Biochemist: The target is a STAS domain-containing protein from an unclassified Pseudonocardia: MDVKTVVFGAGGPERAAAAVRALLGAGADVECDVGSVVAPDARAVDTLLRLVLHARRCGARLRFVGAPQRLTDLLVACGLDGVAGIEPRPPPDQPKNTEASA

The starting binder is a nanobody: QVQLVESGGGLVQAEGSLRLSCLVSGDISGYVVMGWYRQAPGKQREFVARIDDDGDTAYADSVRGRFTISKDNSKKTLYLQMGSLQPEDTAVYYCRLFSDGPYWGQGTQVTVSS

In silico complex, binder last:
């Protein structure tokens, strides 16, 4: 039981984020399925970023899987694709180097 | 606004048993994870066990098979049943709750004598 899976679904991002934050704080590694985040706005991006930062503070691992292209594009446009640890659906040939090494 | 009060610690002989309790008071909403941590003298605080709202549990390897975490939601109480205690289990044990933020109890001392 190494990784806890949380699905961002019809219950909205706030409920899923609360569960992820509690699990990360308690030391669980978490995999988030964000396939339902098809129309993200700045608030959704902020929520995801804050979870990444929280995972780092807790020393826990966090992955986002299934990110729709629109979410991936928004993170790239904001310069946040490397920080969020998000796996793009079709990978570009050139990964960004703006994450965690800073 | 949320308070955690541990009890059940004390002095026990090696191979003995203790049951720790953690009473939760205040308003809690949303997804909750609860756990036990311990800190021996001169050592860093370490994870012991956790239980989440889905009923999933996890244990540190050092206590697996000897300790059992459980909760009673109707009594707002988290438990740690500790069996086959050894002197190395001597520590202050802390209850912790994770929800909209982390909360800690003040700790209860467990001393295992040989």
């Amino acid at each position: 039981m190494d990784v806890k899976t949380v699905v961002f679904g019809a219950g909205g991002p706030e409920r899923a984020a609360a569960a992820v934050r509690a699990l990360l704080g308690a030391g669980a590694d978490v995999e988030c399925d964000v396939g339902s985040v098809v129309a993200p706005d700045a608030r959704a991006v902020d929520t995801l970023l804050r979870l990444v930062l929280h995972a780092r503070r807790c020393g826990a691992r966090l992955r986002f899987v299934g990110a729709p292209q629109r979410l991936t594009d928004l993170l790239v446009a904001c310069g946040l694709d490397g920080v969020a640890g998000i796996e793009p659906r079709p990978p570009p040939d050139q990964p960004k180097n703006t994450e965690a090494s800073a | 606004q949320v308070q955690l009060v541990e009890s059940g610690g004390g002095l026990v002989q090696a191979e003995g048993s203790l049951r720790l309790s953690c009473l939760v008071s205040g308003d809690i909403s949303g997804y909750v994870v609860m756990g036990w941590y311990r800190q021996a003298p001169g050592k860093q605080r370490e994870f012991v066990a956790r239980i989440d709202d889905d009923g999933d549990t996890a244990y540190a390897d050092s206590v697996r098979g000897r300790f059992t975490i459980s909760k009673d939601n109707s009594k707002k109480t988290l438990y740690l049943q500790m069996g086959s205690l050894q002197p190395e289990d001597t520590a202050v044990y802390y209850c912790r709750l994770f929800s909209d933020g982390p909360y800690w109890g003040q700790g209860t001392q467990v001393t295992v004598s040989s």

Where do they meet?

Structural biologist: Numbering each chain sequentially, the binder's Tyr31 and Val33 in CDR1 and Phe98 in CDR3 cover a helix bearing the target's Ala19, Ala22, Leu23, Gly25 and Ala26. In CDR2, Arg50 rests against target Ala26 and Ala28, while Asp52, Asp54 and Asp56 form salt bridges with Lys4 on a target strand. All structures and outcomes here are computed, with no experimental test of binding.

Biochemist: Each mutant changes the template, our best binder so far. What about threonine 57 to tyrosine, phenylalanine 98 to leucine and serine 99 to arginine?

Structural biologist: That ranks lower, with no reliable pose. Thr57 has no steady contact and Ser99 only grazes target Ala18 and Ala22. Losing the Phe98 ring against Ala22, Gly25 and Ala26 may matter, but the changes are inseparable.

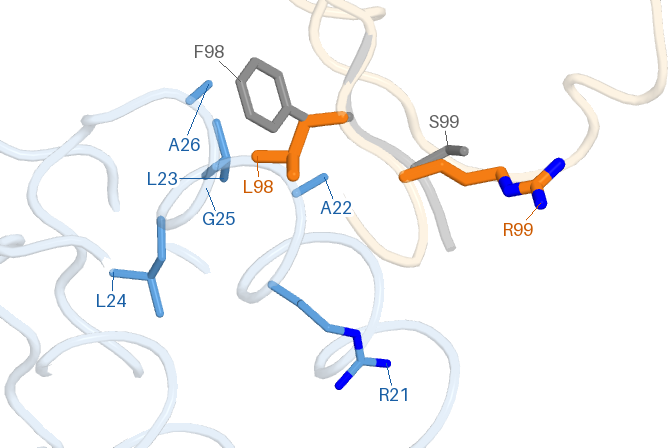
Phenylalanine 98 to leucine and serine 99 to arginine, overlaid near target Ala22 and Ala26, with old side chains gray, new ones orange and the target blue. Here and below, any dashes link polar atoms that lie close in one sampled model; the text counts only contacts that most of the models share.

Biochemist: Aspartate 52 to asparagine, with aspartate 54 to tyrosine?

Structural biologist: Lower, and the binder cannot be placed confidently. Two negative charges leave target Lys4, plausibly undoing an anchor.

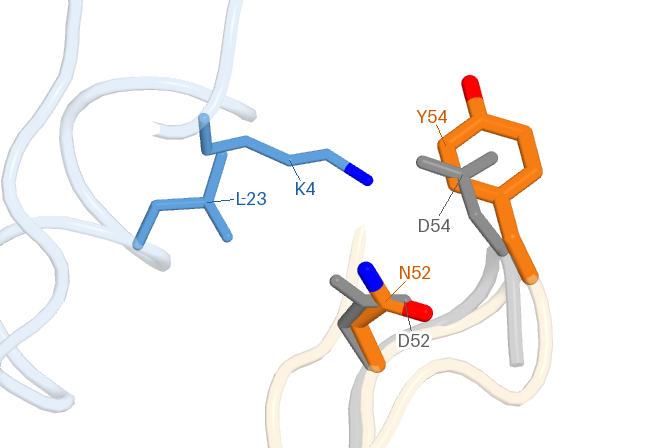
Aspartate 52 to asparagine and aspartate 54 to tyrosine, overlaid near target Lys4.

Biochemist: Arginine 50 to leucine alone?

Structural biologist: It ranks lower, without a dependable pose. Arginine lies against target Ala26 and Ala28, and a hydrophobic side chain is apparently no substitute.

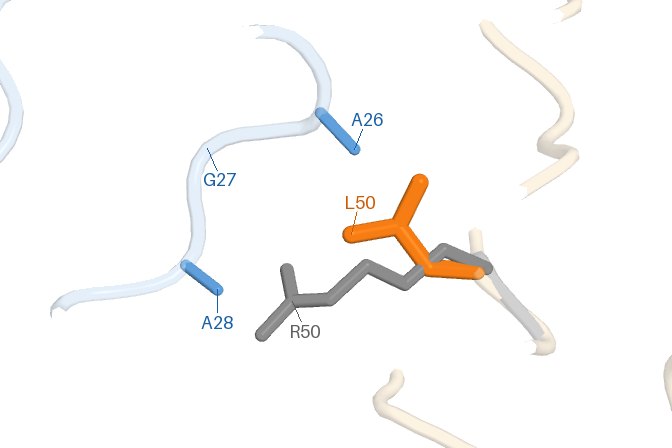
Arginine 50 to leucine, overlaid near target Ala26 to Ala28.

Biochemist: And arginine 50 to valine?

Structural biologist: Also lower, and unplaced. Both replacements lack arginine's reach and charged tip, so either feature could matter at this target loop.

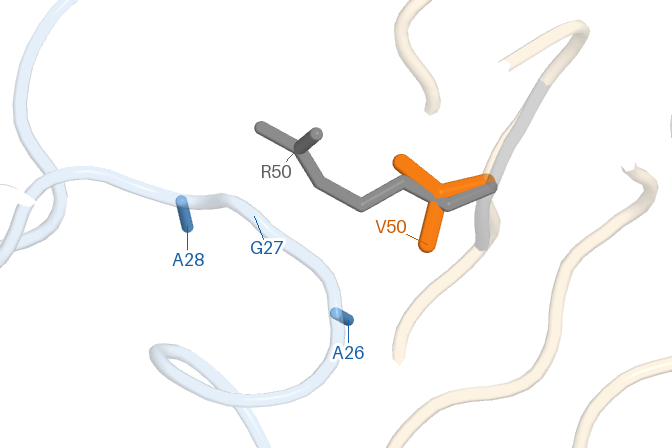
Arginine 50 to valine, overlaid near target Ala26 to Ala28.

Biochemist: Aspartate 54 to serine, aspartate 56 to asparagine and alanine 58 to serine?

Structural biologist: The mutant ranks lower, its position uncertain. Ala58 has no steady contact, so I suspect the loss of two salt bridges to target Lys4.

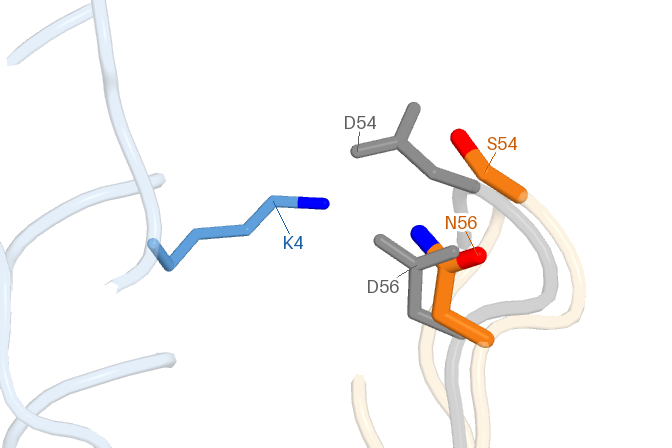
Aspartate 54 to serine and aspartate 56 to asparagine, overlaid near target Lys4.

Biochemist: Aspartate 52 to tyrosine, threonine 57 to phenylalanine and serine 99 to valine?

Structural biologist: Lower, with no convincing pose. Of the three original residues, only Asp52 makes a firm contact, with target Lys4, so it is the likeliest loss.

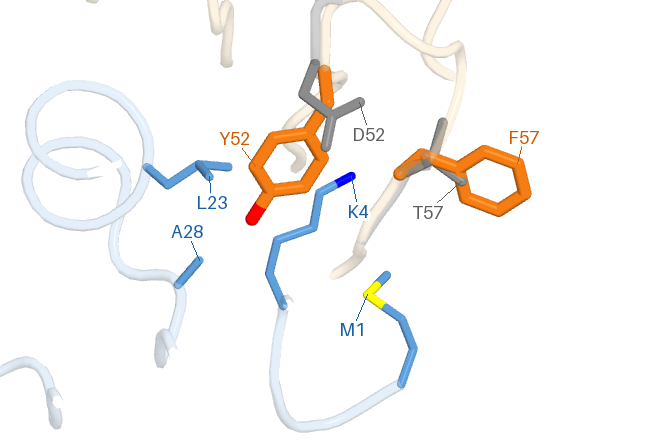
Aspartate 52 to tyrosine and threonine 57 to phenylalanine, overlaid near target Lys4 and Leu23.

Biochemist: Serine 99 to glutamine?

Structural biologist: This ranks higher and becomes the template. Serine grazes target Ala18 and Ala22, and glutamine just Ala22, so the contacts don't explain the gain.

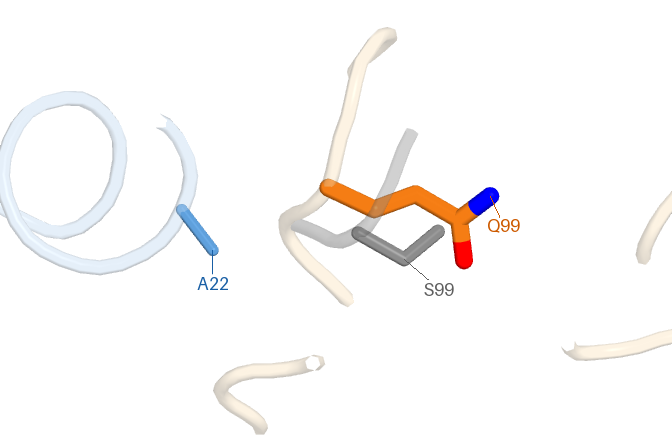
Serine 99 to glutamine beside target Ala22.

Biochemist: Valine 33 to alanine, phenylalanine 98 to leucine and glutamine 99 to valine?

Structural biologist: Far lower, with no trustworthy pose. Val33 covers target Ala22, Leu23 and Ala26, and Phe98 covers Gly25 and Ala26. Shrinking both probably leaves gaps that such small target residues cannot fill.

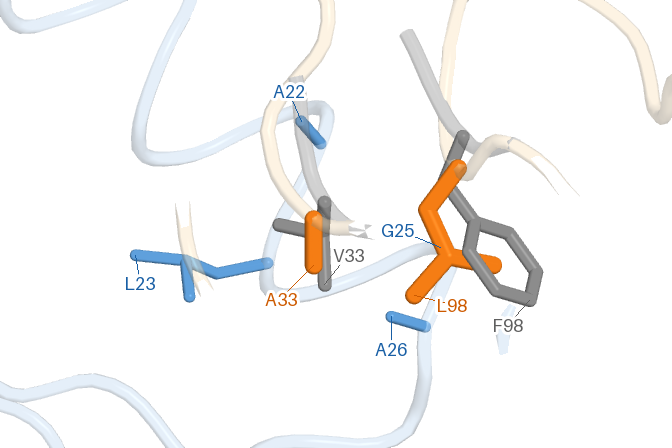
Valine 33 to alanine and phenylalanine 98 to leucine, overlaid near target Ala22 and Ala26.

Biochemist: Aspartate 56 to tryptophan, plus phenylalanine 98 to tyrosine?

Structural biologist: The pair ranks higher and is carried forward. Position 56 trades its salt bridge for broad packing against target Asp2, Val3, Lys4, Leu23 and Ala28, while Tyr98 adds Ala22 to its contacts. The pose shifts: the binder's Tyr31 leaves Leu23, its framework Tyr37 hydrogen-bonds to the Ala26 backbone, and its Arg50 to the Ala26 and Gly27 backbone. Neither change can take sole credit.

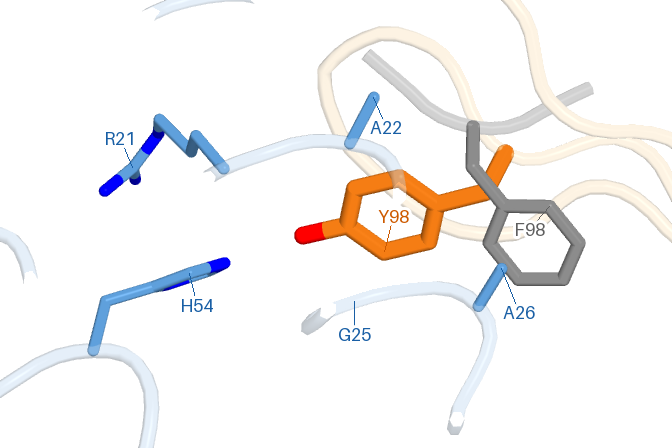
Phenylalanine 98 to tyrosine near target Ala22, Gly25 and Ala26.

Biochemist: Arginine 50 to threonine, tyrosine 59 to arginine and arginine 96 to glutamine?

Structural biologist: That ranks far lower and has no clear pose. In the template, Tyr59's backbone bonds to target Asp2, Arg50 to the backbone of Ala26 and Gly27, and Arg96 to that of Gly25 and Ala26. Removing both arginines may strip the helix end of hydrogen-bond partners.

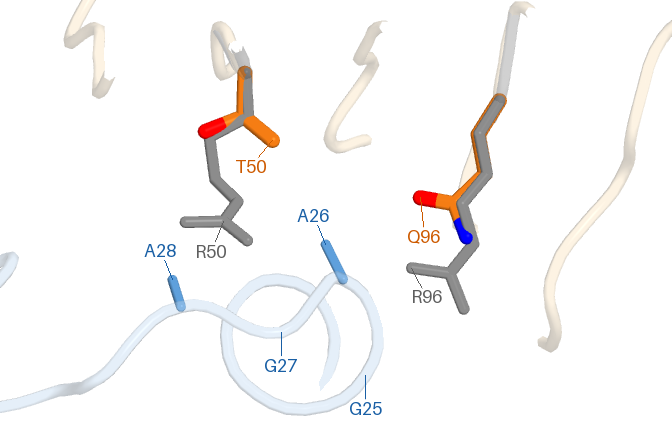
Arginine 50 to threonine and arginine 96 to glutamine, overlaid near target Gly25 to Ala28.

Biochemist: Tyrosine 31 to phenylalanine, arginine 96 to glutamine and glutamine 99 to lysine?

Structural biologist: Higher, giving a new template. Phe31 keeps target Ala19 and exchanges Ala22 for Leu23, a good match for a nonpolar ring. Gln96 merely brushes Ala26, Lys99 skims Ala22 as glutamine does, and the binder's Arg50 loses its Gly27 bond. So Arg96's hydrogen bonds are dispensable here, though the source of the gain is unresolved.

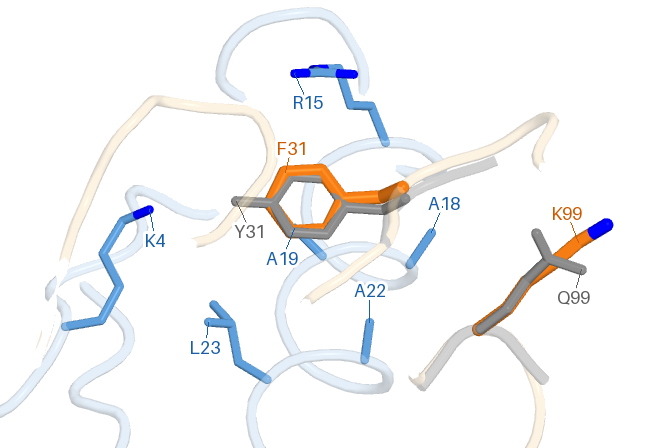
Tyrosine 31 to phenylalanine and glutamine 99 to lysine near target Ala19, Ala22 and Leu23.

Biochemist: Tyrosine 59 to lysine?

Structural biologist: It ranks about level, so the template stays. Either residue bonds to target Asp2 through its own backbone, which presumably makes the side chain secondary.

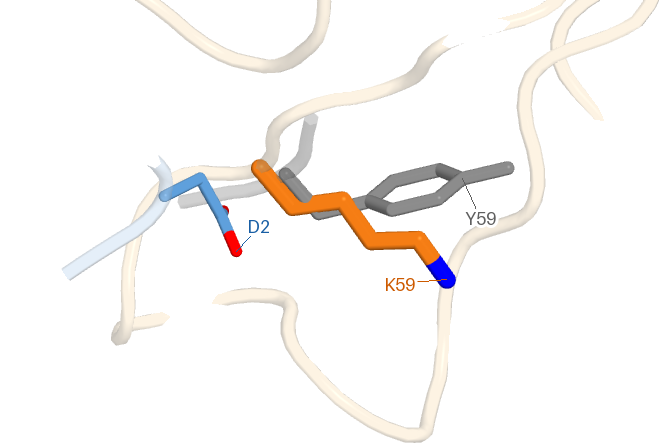
Tyrosine 59 to lysine beside target Asp2.

Biochemist: Arginine 50 to methionine, with aspartate 54 to glutamate?

Structural biologist: Much lower, with no settled pose. Methionine is long but cannot replace arginine's hydrogen bond to target Ala26. Glutamate keeps the charge but may fit Lys4 differently.

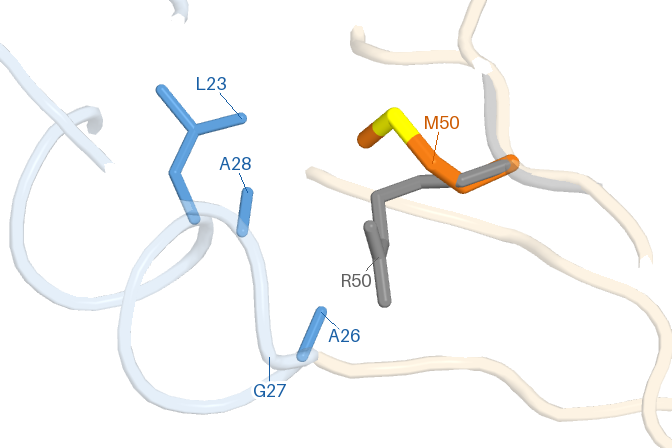
Arginine 50 to methionine, overlaid near target Leu23 and Ala26 to Ala28.

Biochemist: Phenylalanine 31 to methionine, arginine 50 to lysine and tyrosine 98 to arginine?

Structural biologist: These rank far lower, and placement is unreliable. Two rings leave the target helix, and lysine retains the charge at 50 without arginine's flat, hydrogen-bonding tip. Any of these could contribute.

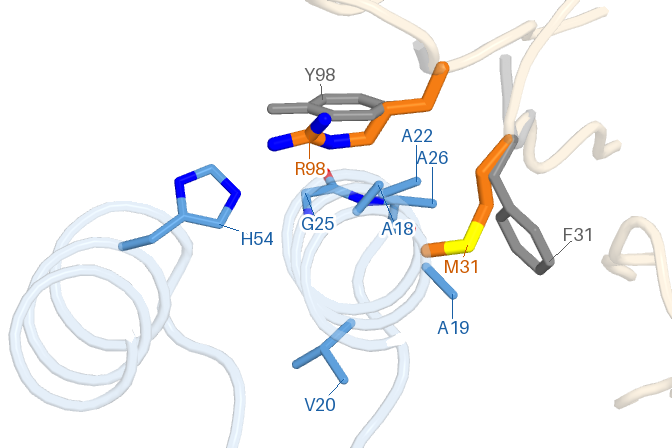
Phenylalanine 31 to methionine and tyrosine 98 to arginine, overlaid near target Ala19, Ala22 and Ala26.

Biochemist: Isoleucine 28 to valine, in CDR1?

Structural biologist: The ranking is essentially unchanged, and the template keeps isoleucine. Neither residue contacts the target steadily.

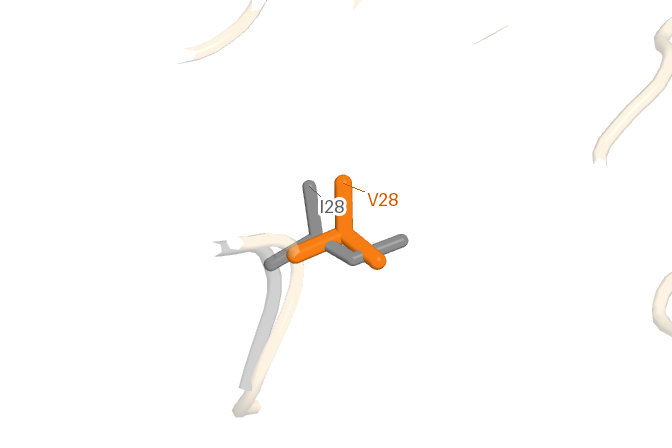
Isoleucine 28 to valine, with no target residue close enough to draw.

Biochemist: Arginine 50 to valine, aspartate 52 to asparagine and tyrosine 59 to tryptophan?

Structural biologist: Far lower, in a different pose. Their contacts with target Ala26 to Ala28, Lys4, Leu23 and Asp2 vanish. Val50 now grazes target Leu49 and Leu53, Asn52 hydrogen-bonds to target Asp46, and Trp59 has no steady partner. The original site seems to have lost its anchors.

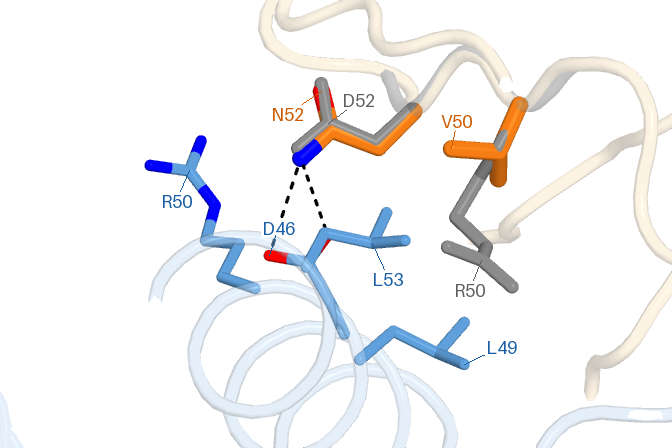
Arginine 50 to valine and aspartate 52 to asparagine near target Asp46, Leu49 and Leu53, with the old binder overlaid on the new pose.

Biochemist: Aspartate 54 to leucine and tyrosine 98 to phenylalanine?

Structural biologist: The ranking falls sharply, and no credible pose emerges. Leucine cannot form a salt bridge with target Lys4. Phenylalanine covers the helix in earlier templates, which points toward Asp54, although Tyr98's hydroxyl could matter too.

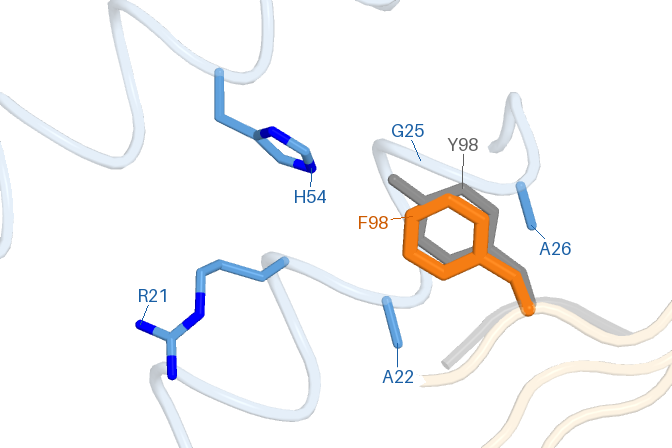
Tyrosine 98 to phenylalanine, overlaid near target Ala22, Gly25 and Ala26.

Biochemist: Arginine 50 to leucine, with lysine 99 to tyrosine?

Structural biologist: Far lower, and again unplaced. Lys99 hardly reaches target Ala22, whereas Arg50 bonds to Ala26 and lies along the loop. Leucine at 50 already ranks lower alone, making it the main suspect.

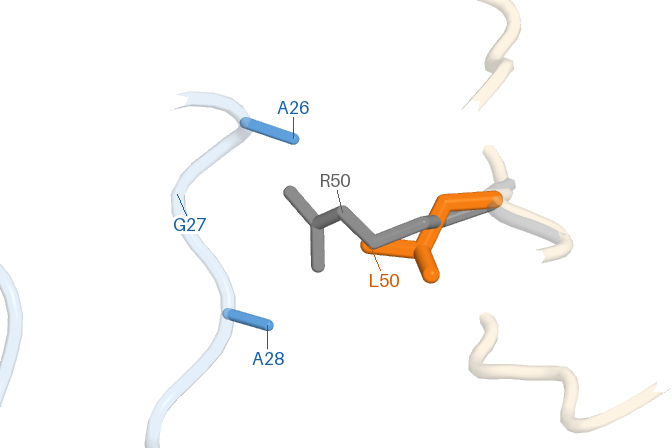
Arginine 50 to leucine, overlaid near target Ala26 to Ala28.

Biochemist: Tryptophan 56 to aspartate and tyrosine 98 to phenylalanine?

Structural biologist: Restoring those starting residues ranks far lower, and the binder moves elsewhere. Asp56 makes a backbone hydrogen bond with the target's own Arg50, and Phe98 meets target Ala42, Val45, Leu74 and Cys78. Trp56's broad packing and Tyr98's helix contacts are gone, suggesting that the pair helps hold the original site.

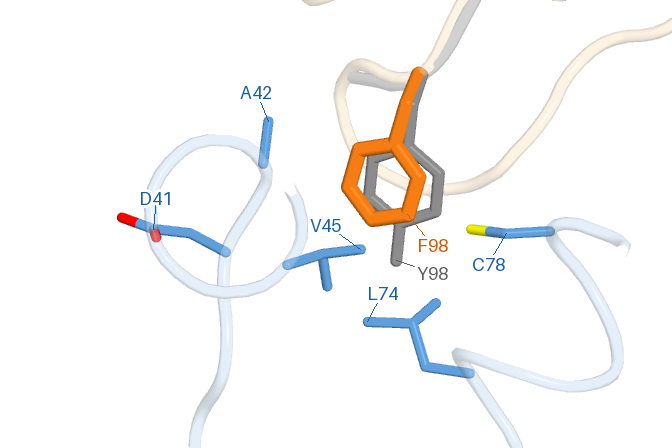
Tyrosine 98 to phenylalanine near target Ala42, Val45, Leu74 and Cys78, with the old binder overlaid on the new pose.

Biochemist: Which design comes out best?

Structural biologist: The template carrying Phe31, Trp56, Gln96, Tyr98 and Lys99 ranks far higher than the start, with a moderately confident predicted interface. Its sequence is: QVQLVESGGGLVQAEGSLRLSCLVSGDISGFVVMGWYRQAPGKQREFVARIDDDGWTAYADSVRGRFTISKDNSKKTLYLQMGSLQPEDTAVYYCQLYKDGPYWGQGTQVTVSS

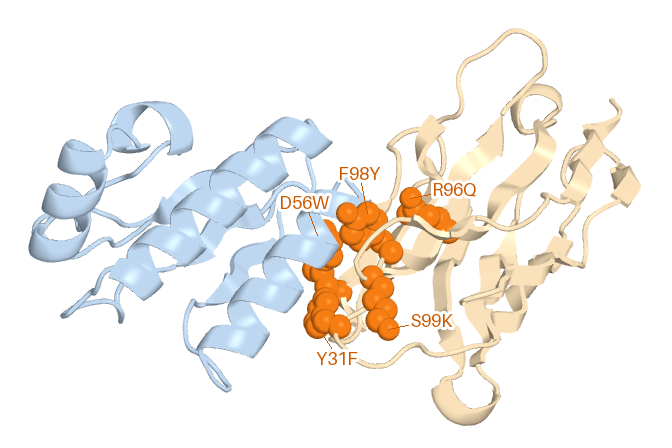
The final complex, with the target pale blue, the binder pale orange and side chains that differ from the start as orange spheres.

Biochemist: What does this target want from a binder?

Structural biologist: The predictions favor nonpolar cover for its alanine-rich helix, from the binder's Phe31, Val33 and Tyr98, with Tyr37 and Arg50 hydrogen-bonding to the target's Ala26 backbone. They favor Asp52 and Asp54 paired with target Lys4, and a large aromatic, Trp56, packed alongside. Target Asp2 is held by the binder's Ala58, the Tyr59 backbone and a salt bridge from framework Arg64. Binder positions 28 and 59 tolerate some variation, and long polar residues appear to suit 99.

Above all, the models argue against replacing the binder's Arg50, since every mutant lacking it ranks lower. They also discourage altering Asp52 or Asp54, shrinking the side chains over the helix, or giving up Trp56 and Tyr98 together, though that evidence comes from combined changes.